User: The target is UPF0311 protein A9A59_0816, from bacteria.

Target sequence: MPLESLPVEFLFTMTANVSAPTMIQGGPQGSRLIVSVPAGTFEGPKLRGTVVPHSGGDWVTLRPDGSMKLDVRLTLQTDDGAHILVTYTGIGARAADGSTKVYSTPLFETGAEKYAWLNTVQAVGIGSTGPNGVTYEVYALRA

Starting minibinder sequence: GLSAEERKQLLKAAANYKGFGGPLSQEEDESNDDYYRRLVEIAAASANIELSDDELADVTKAFKERMEQ

A model of the two together, with the target as the first chain:
Amino acid sequence: MPLESLPVEFLFTMTANVSAPTMIQGGPQGSRLIVSVPAGTFEGPKLRGTVVPHSGGDWVTLRPDGSMKLDVRLTLQTDDGAHILVTYTGIGARAADGSTKVYSTPLFETGAEKYAWLNTVQAVGIGSTGPNGVTYEVYALRA
Amino acid sequence: GLSAEERKQLLKAAANYKGFGGPLSQEEDESNDDYYRRLVEIAAASANIELSDDELADVTKAFKERMEQ
Repeated sequence: MPLESLPVEFLFTMTANVSAPTMIQGGPQGSRLIVSVPAGTFEGPKLRGTVVPHSGGDWVTLRPDGSMKLDVRLTLQTDDGAHILVTYTGIGARAADGSTKVYSTPLFETGAEKYAWLNTVQAVGIGSTGPNGVTYEVYALRA
Repeated sequence: GLSAEERKQLLKAAANYKGFGGPLSQEEDESNDDYYRRLVEIAAASANIELSDDELADVTKAFKERMEQ
């Protein structure tokens, strides 16, 4: 019997800056937009800190229907000095109400004992983009 | 030439790229005309559609009219 909704726990809000893009237009995989992430912050009830500068990027596929497939890797540093690798794919698309939505599936990797519970979390991210970057609200799936 | 279906595809994709924002946002000193043309060029490249100068101008004009209504 399918659930009416998925149980989730809010993890954090992340705001990240993105570089000016590099474009690969008309390549064998179509067009790709590539940005780095020079800075960012994240804050939530169980962890907070910064994006490690220049540790990651997004290798976006620009699709002919106007949708975008995200392919992201970046590293977080918590305020108490732990490092957490974040990887995700995602979709950017125009919603039925005309707004632009970004949906993602973050995974985490860390050796820090305090944050090791993240290693078995499947997350979902819901976000938006602006001229200076991206903001995500990130939730852990809980059952 | 550019088919009616290809033209519609380009206009839809350019609109979606504009709505996405982020690294596809208008640059601070970029005119609306230059921005609209850039998005149409990106849409054409994404679809592997080659546009003549006249076709690019025509699609850009149509896109501008759509965005400024």

Expert: All structures and binding outcomes here are computed predictions, not measurements.

User: What happens on changing binder Phe20 to Ala?

Expert: Predicted affinity decreases. Phe20, in helix 1, lies against target Met68, Gly92, Thr100 and Thr129. With alanine, no reliable binding arrangement emerges, probably because a methyl group cannot fill the ring's space. The starting sequence remains the working design.

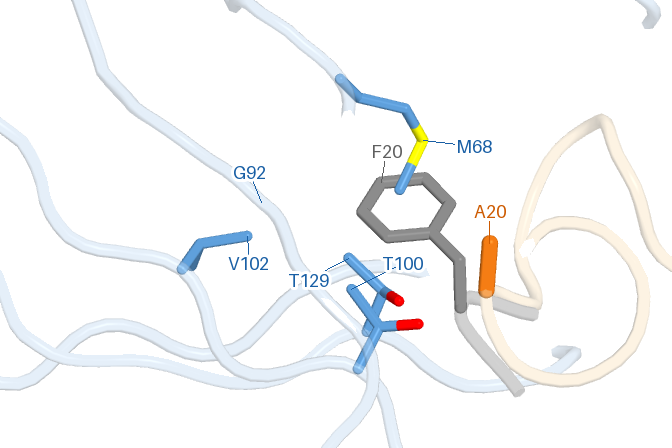
Binder Phe20 to Ala, with the old side chain gray, the new one orange, and target residues including Met68, Thr100 and Thr129 blue. Each close-up shows one of several predicted models, with close polar atoms joined by dashes; only those that persist from model to model count as bonds in the text.

User: What about Ile42 to Phe with Ser46 to Glu, in binder helix 2?

Expert: The pair comes out behind in the prediction and is dropped. Ile42 touches target Met23, while Ser46 hydrogen-bonds to target Ser31 and the backbone of Leu62 and Arg63. The variant cannot be placed confidently; either larger side chain might crowd this patch.

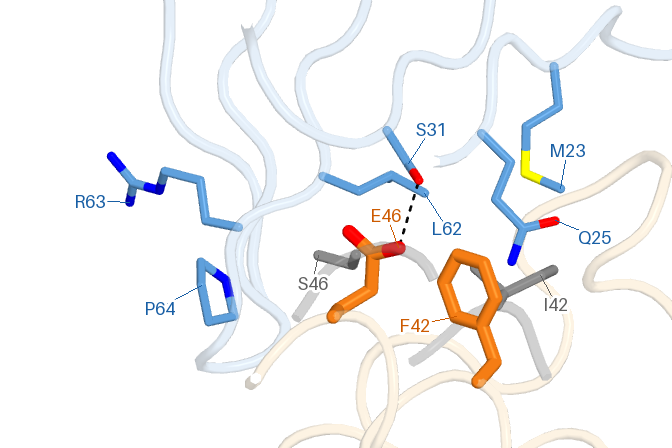
Binder Ile42 to Phe and Ser46 to Glu, near target Met23, Ser31, Leu62 and Arg63.

User: And binder Gly19 to Ala with Ala45 to Gly?

Expert: Computed binding goes up, and both enter the working design. Position 19 keeps its backbone hydrogen bond to target Thr100. Position 45 stops packing against target Gln25 and only grazes Gly26, Gly30 and Ser31, while binder Leu24 gains contact with target Leu62. Neither substitution can be credited alone.

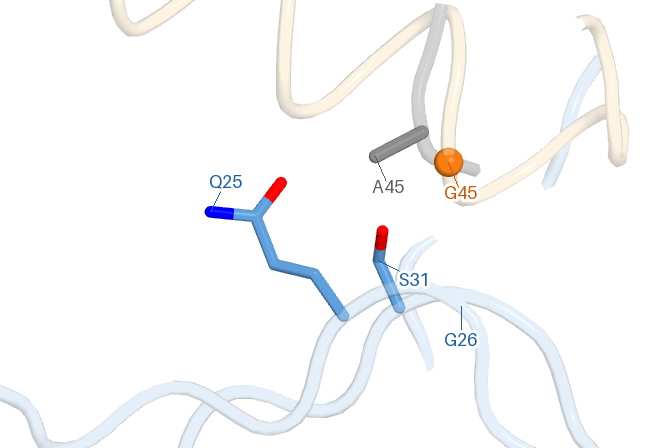
Binder Ala45 to Gly, beside target Gln25, Gly26 and Ser31.

User: How does Leu24 to Arg fare, in the binder's loop?

Expert: Predicted affinity decreases sharply, so leucine stays. It nestles against target Leu33, Leu62 and Met68, whereas the arginine variant has no dependable placement. A charged group is probably a poor match for that greasy surface.

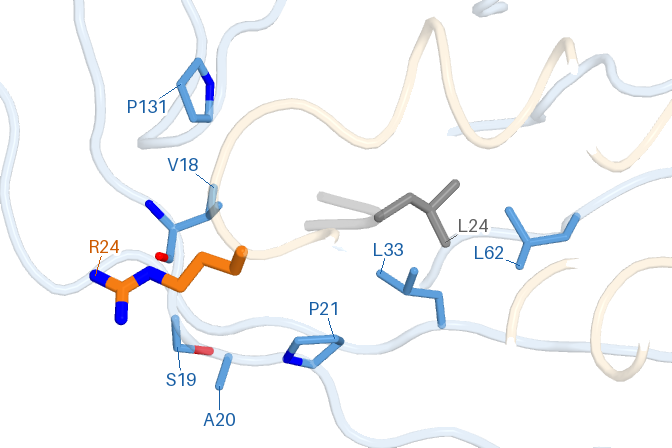
Binder Leu24 to Arg, overlaid on the earlier pose near target Pro21, Leu33 and Leu62.

User: Suppose the binder takes Phe20 to Ala together with Gly22 to Pro?

Expert: The predicted effect is negative, and neither is kept. Binder Ala20 still touches target Met68 but loses the ring's packing against Thr100, Val102 and Thr129. Pro22 makes only glancing contacts and lacks glycine's backbone hydrogen bond to target Gly130. Losing the ring already hurts alone, so proline's own effect is unclear.

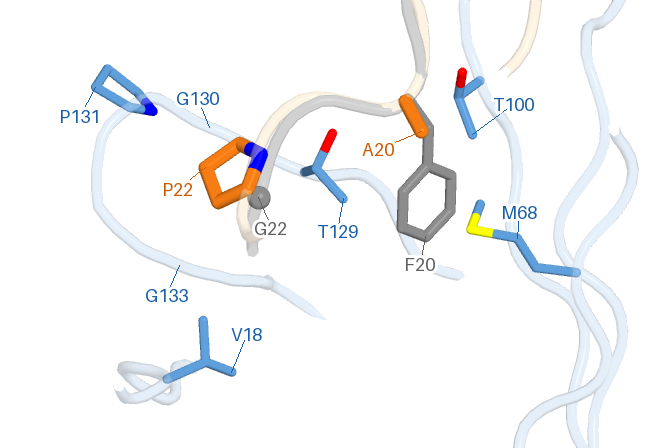
Binder Phe20 to Ala and Gly22 to Pro, near target Met68, Thr100, Thr129 and Gly130.

User: What comes of binder Gly21 to Phe, Arg38 to Leu and Ile42 to Ala?

Expert: Predicted affinity increases, and all three are carried forward. The binder shifts, and loop position 21, previously scarcely in contact, settles against target Leu33, Val60, Leu62 and Met68. Position 42 gives up target Met23, while the backbones of binder Leu38 and Ala42 gain hydrogen bonds to target Gln25. Both nonpolar burial and a closer helix may help, but this step cannot separate them.

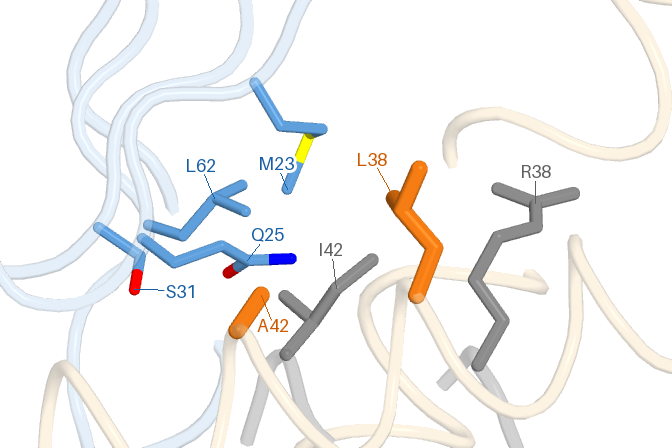
Binder Ile42 to Ala and Arg38 to Leu, near target Met23, Gln25, Ser31 and Leu62.

User: What does reverting binder Phe21 to Gly do?

Expert: Computed binding goes down. The packing against target Leu33, Val60, Leu62 and Met68 disappears from this position, although binder Gly22 regains its bond to target Gly130. This suggests that the ring itself contributes by covering the hydrophobic patch, and Phe21 stays.

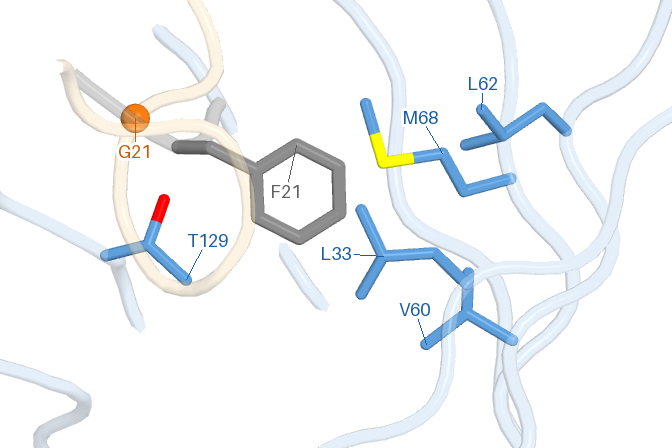
Binder Phe21 to Gly, beside target Leu33, Val60, Leu62 and Met68.

User: And binder Gly22 to Pro on its own?

Expert: It comes out ahead in the prediction and joins the working design. Glycine has no lasting contact at this stage, whereas proline rests on target Gly130 and Pro131. Binder Phe20 also gains target Gly92, Ala93 and Arg94. Proline may stiffen the loop in a shape that seats that ring well.

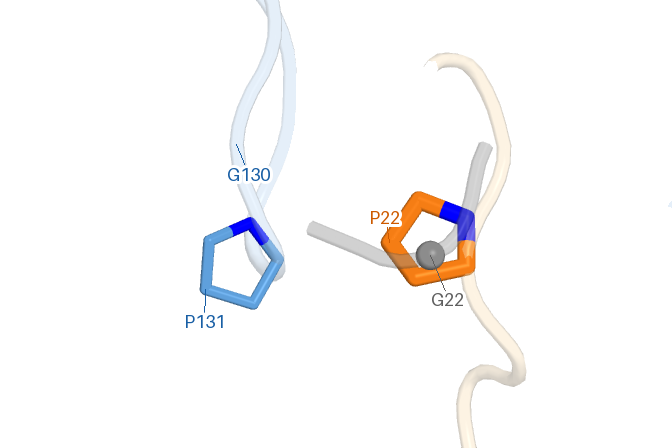
Binder Gly22 to Pro, beside target Gly130 and Pro131.

User: What about Lys18 to Tyr, in binder helix 1?

Expert: The predicted effect is positive, so Tyr18 is kept. Neither residue touches the target consistently, and the contacts do not explain the gain.

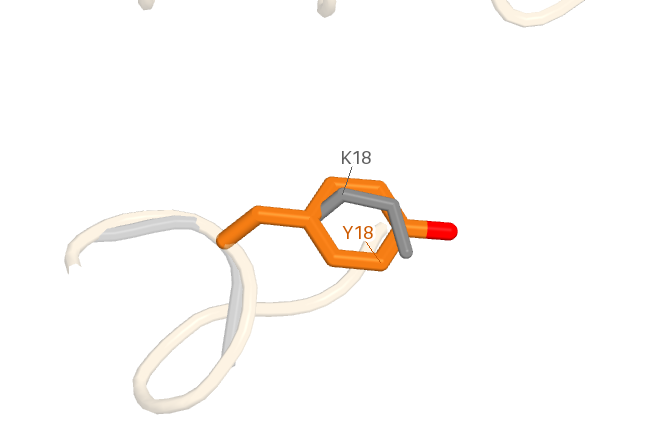
Binder Lys18 to Tyr, with no target residue close enough to draw.

User: How do binder Gln9 to Glu, Asn16 to Tyr and Ala42 to Lys fare together?

Expert: Computed binding goes down steeply, and the set is discarded. Gln9 only brushes target Pro64, but Asn16 touches target Gly66 and hydrogen-bonds to Arg94, and Ala42's backbone bonds to target Gln25 and Ser31. No convincing complex is predicted for the variant. Bulk at 16 or 42 could be responsible.

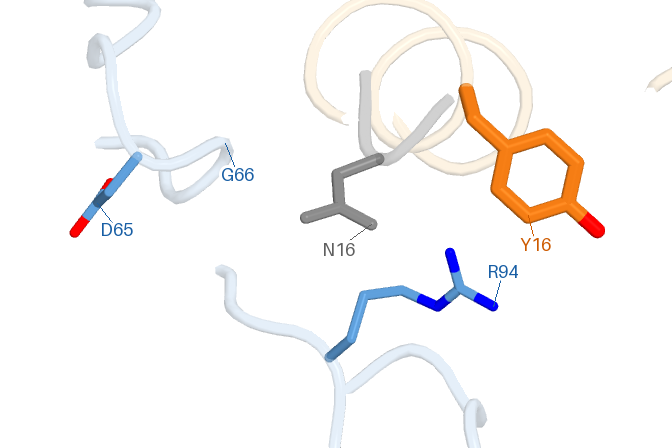
Binder Asn16 to Tyr, overlaid on the earlier pose near target Asp65, Gly66 and Arg94.

User: And binder Asn16 to Thr alone?

Expert: It comes out far behind in the prediction, with no reliable placement, so Asn16 stays. Threonine is polar too, but it is shorter and branches near the backbone, so it probably cannot reproduce asparagine's fit against target Gly66 and Arg94.

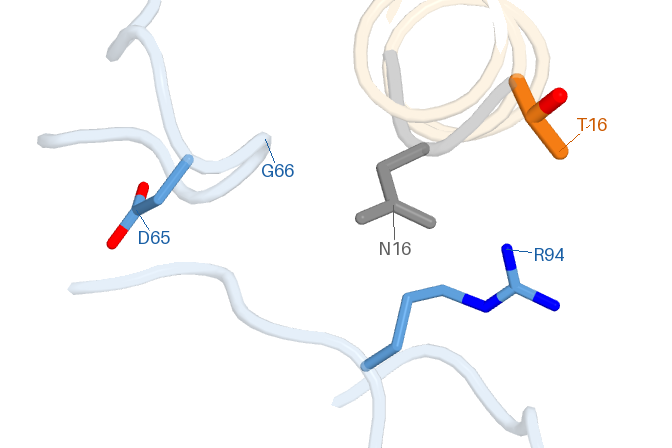
Binder Asn16 to Thr, superimposed on the earlier pose beside target Asp65, Gly66 and Arg94.

User: What follows from binder Ala19 to Pro, Leu38 to Ile and Ser46 to Ala?

Expert: Predicted affinity decreases greatly, and none is retained. In the working design, Ala19 touches target Arg94, Leu38's backbone bonds to target Gln25, and Ser46 bonds to the backbone of target Ser31 and Leu62. The variant's position is uncertain. Losing the serine hydroxyl or distorting helix 1 with proline are plausible causes, though neither is isolated.

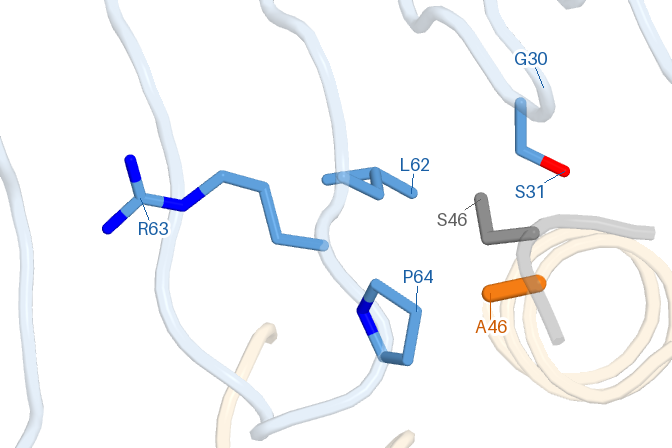
Binder Ser46 to Ala, near target Ser31, Leu62 and Pro64.

User: What does returning binder Ala42 to Ile do?

Expert: The predicted effect is strongly negative, so alanine remains. Its backbone bonds to target Gln25 and Ser31, while isoleucine leaves no trustworthy arrangement. The starting design accommodates isoleucine, so the shifted binder seems to have less room here.

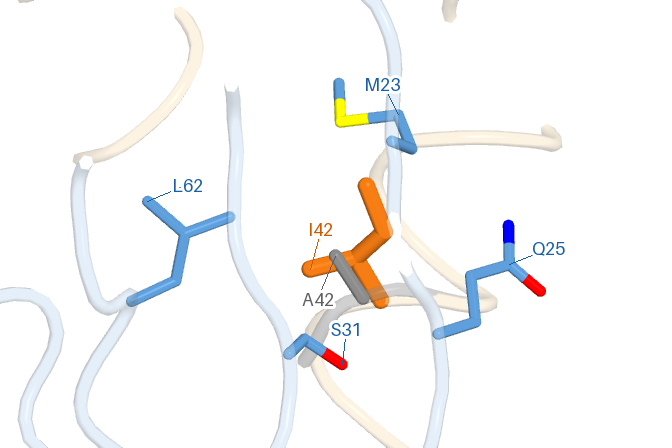
Binder Ala42 to Ile, near target Met23, Gln25, Ser31 and Leu62.

User: Suppose the binder takes Ala19 to Val, Phe20 to Leu and Ser25 to Phe?

Expert: Computed binding goes down markedly, and the working design is unchanged. Ala19 touches target Arg94, Ser25 skims target Asn132, and Phe20 sits among target residues including Met68, Gly92, Thr100 and Val102. The variant cannot be positioned with confidence. Leucine may underfill the ring's site, but the other substitutions could also matter.

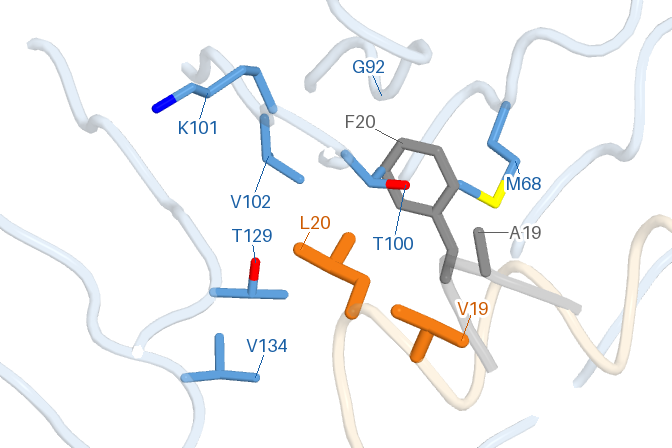
Binder Phe20 to Leu and Ala19 to Val, near target Met68, Gly92, Thr100 and Val102.

User: What about binder Gln9 to Phe, Ala15 to Tyr and Phe20 to Trp?

Expert: The trio comes out far behind in the prediction and is dropped. Phe9 gains packing on target Pro64, Asp65 and Gly66, and Tyr15 on target Arg94. Trp20 reaches target Leu70, Val134 and Tyr136 but leaves Gly92, Ala93 and Arg94. Binder Asn16 also loses target Arg94 and bonds elsewhere. The new contacts may displace more valuable ones.

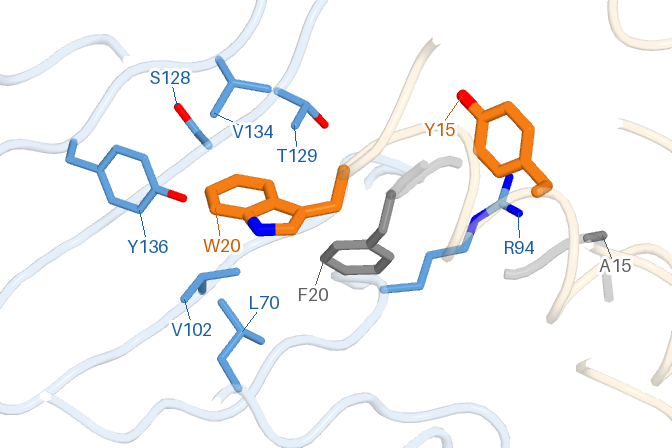
Binder Phe20 to Trp and Ala15 to Tyr, near target Leu70, Arg94, Val134 and Tyr136.

User: And binder Ala19 to Asn, Pro23 to Asn and Leu24 to Met?

Expert: Predicted affinity decreases, so these are left out. Binder positions 19 and 16 lose their packing against target Arg94, and position 23 its faint touch on target Pro131. Met24 trades target Ala20 and Asn132 for Val18, Pro131 and Gly133. The looser fit around target Arg94 may contribute.

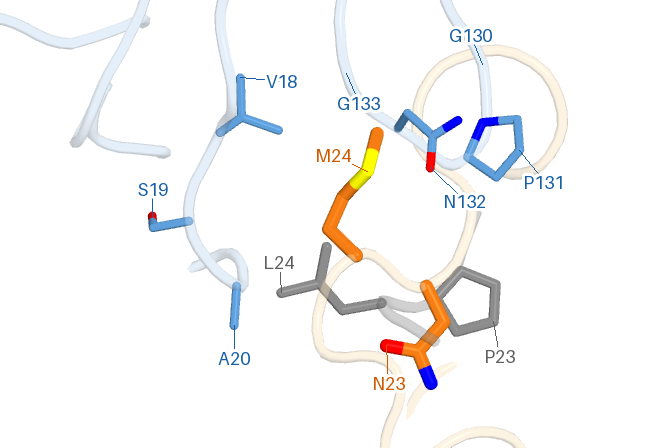
Binder Leu24 to Met and Pro23 to Asn, near target Val18, Ala20, Pro131 and Asn132.

User: How does binder Ala42 to Leu fare?

Expert: Computed binding goes down, and alanine stays. Leucine adds packing against target Met23, Gln25, Ser31 and Leu62, but the backbone bonds from binder positions 38 and 42 to target Gln25 vanish. The larger side chain probably props helix 2 away.

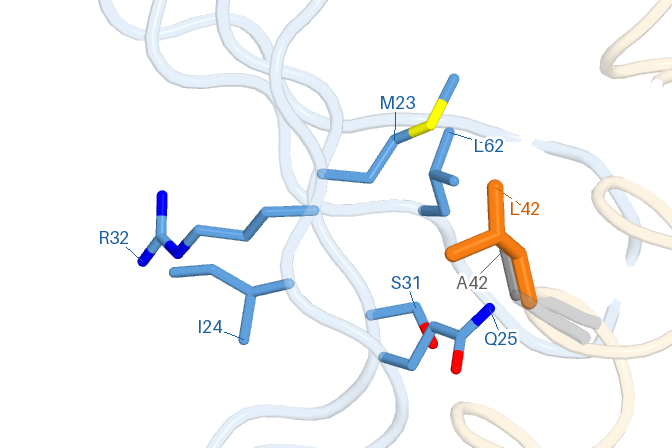
Binder Ala42 to Leu, beside target Met23, Gln25, Ser31 and Leu62.

User: Which design is best overall?

Expert: The working design carrying Lys18 to Tyr, Gly19 to Ala, Gly21 to Phe, Gly22 to Pro, Arg38 to Leu, Ile42 to Ala and Ala45 to Gly. It comes out far ahead of the start in the prediction, with a confidently modelled interface.

Final sequence: GLSAEERKQLLKAAANYYAFFPPLSQEEDESNDDYYRLLVEAAAGSANIELSDDELADVTKAFKERMEQ

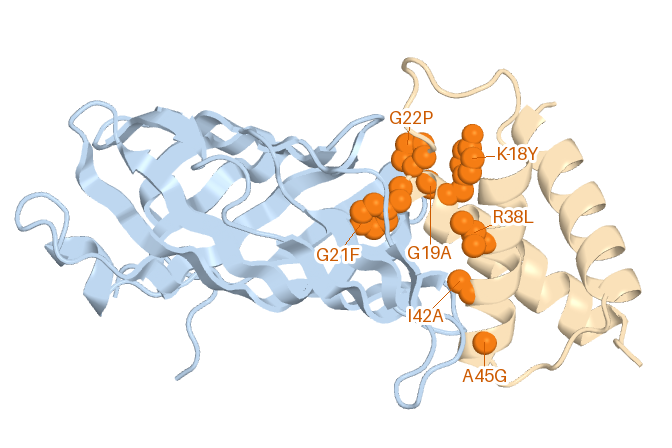
The final complex, with the target pale blue, the binder pale orange and side chains that differ from the start as orange spheres.

User: What does this target want from a binder?

Expert: The predictions favor neighboring phenylalanines on the binder: Phe20 among target Met68, Gly92, Thr100 and Val102, and Phe21 over target Leu33, Val60 and Met68. They also favor a rigid binder Pro22 against target Pro131 and, for unclear reasons, tyrosine at binder position 18.

The preferred polar contacts are binder Asn16 with target Arg94, and the backbone of helix 2 with target Gln25 and Ser31, which seems to need a residue as small as alanine at binder position 42. Binder Ser46 bonds to the target's backbone and looks worth keeping, although it is never changed alone.

On the binder, the predictions argue against shrinking either ring, arginine at 24, threonine at 16, and bulk at 42 once Phe21 is present. Extra contacts appear to be a poor trade when they disturb these interactions.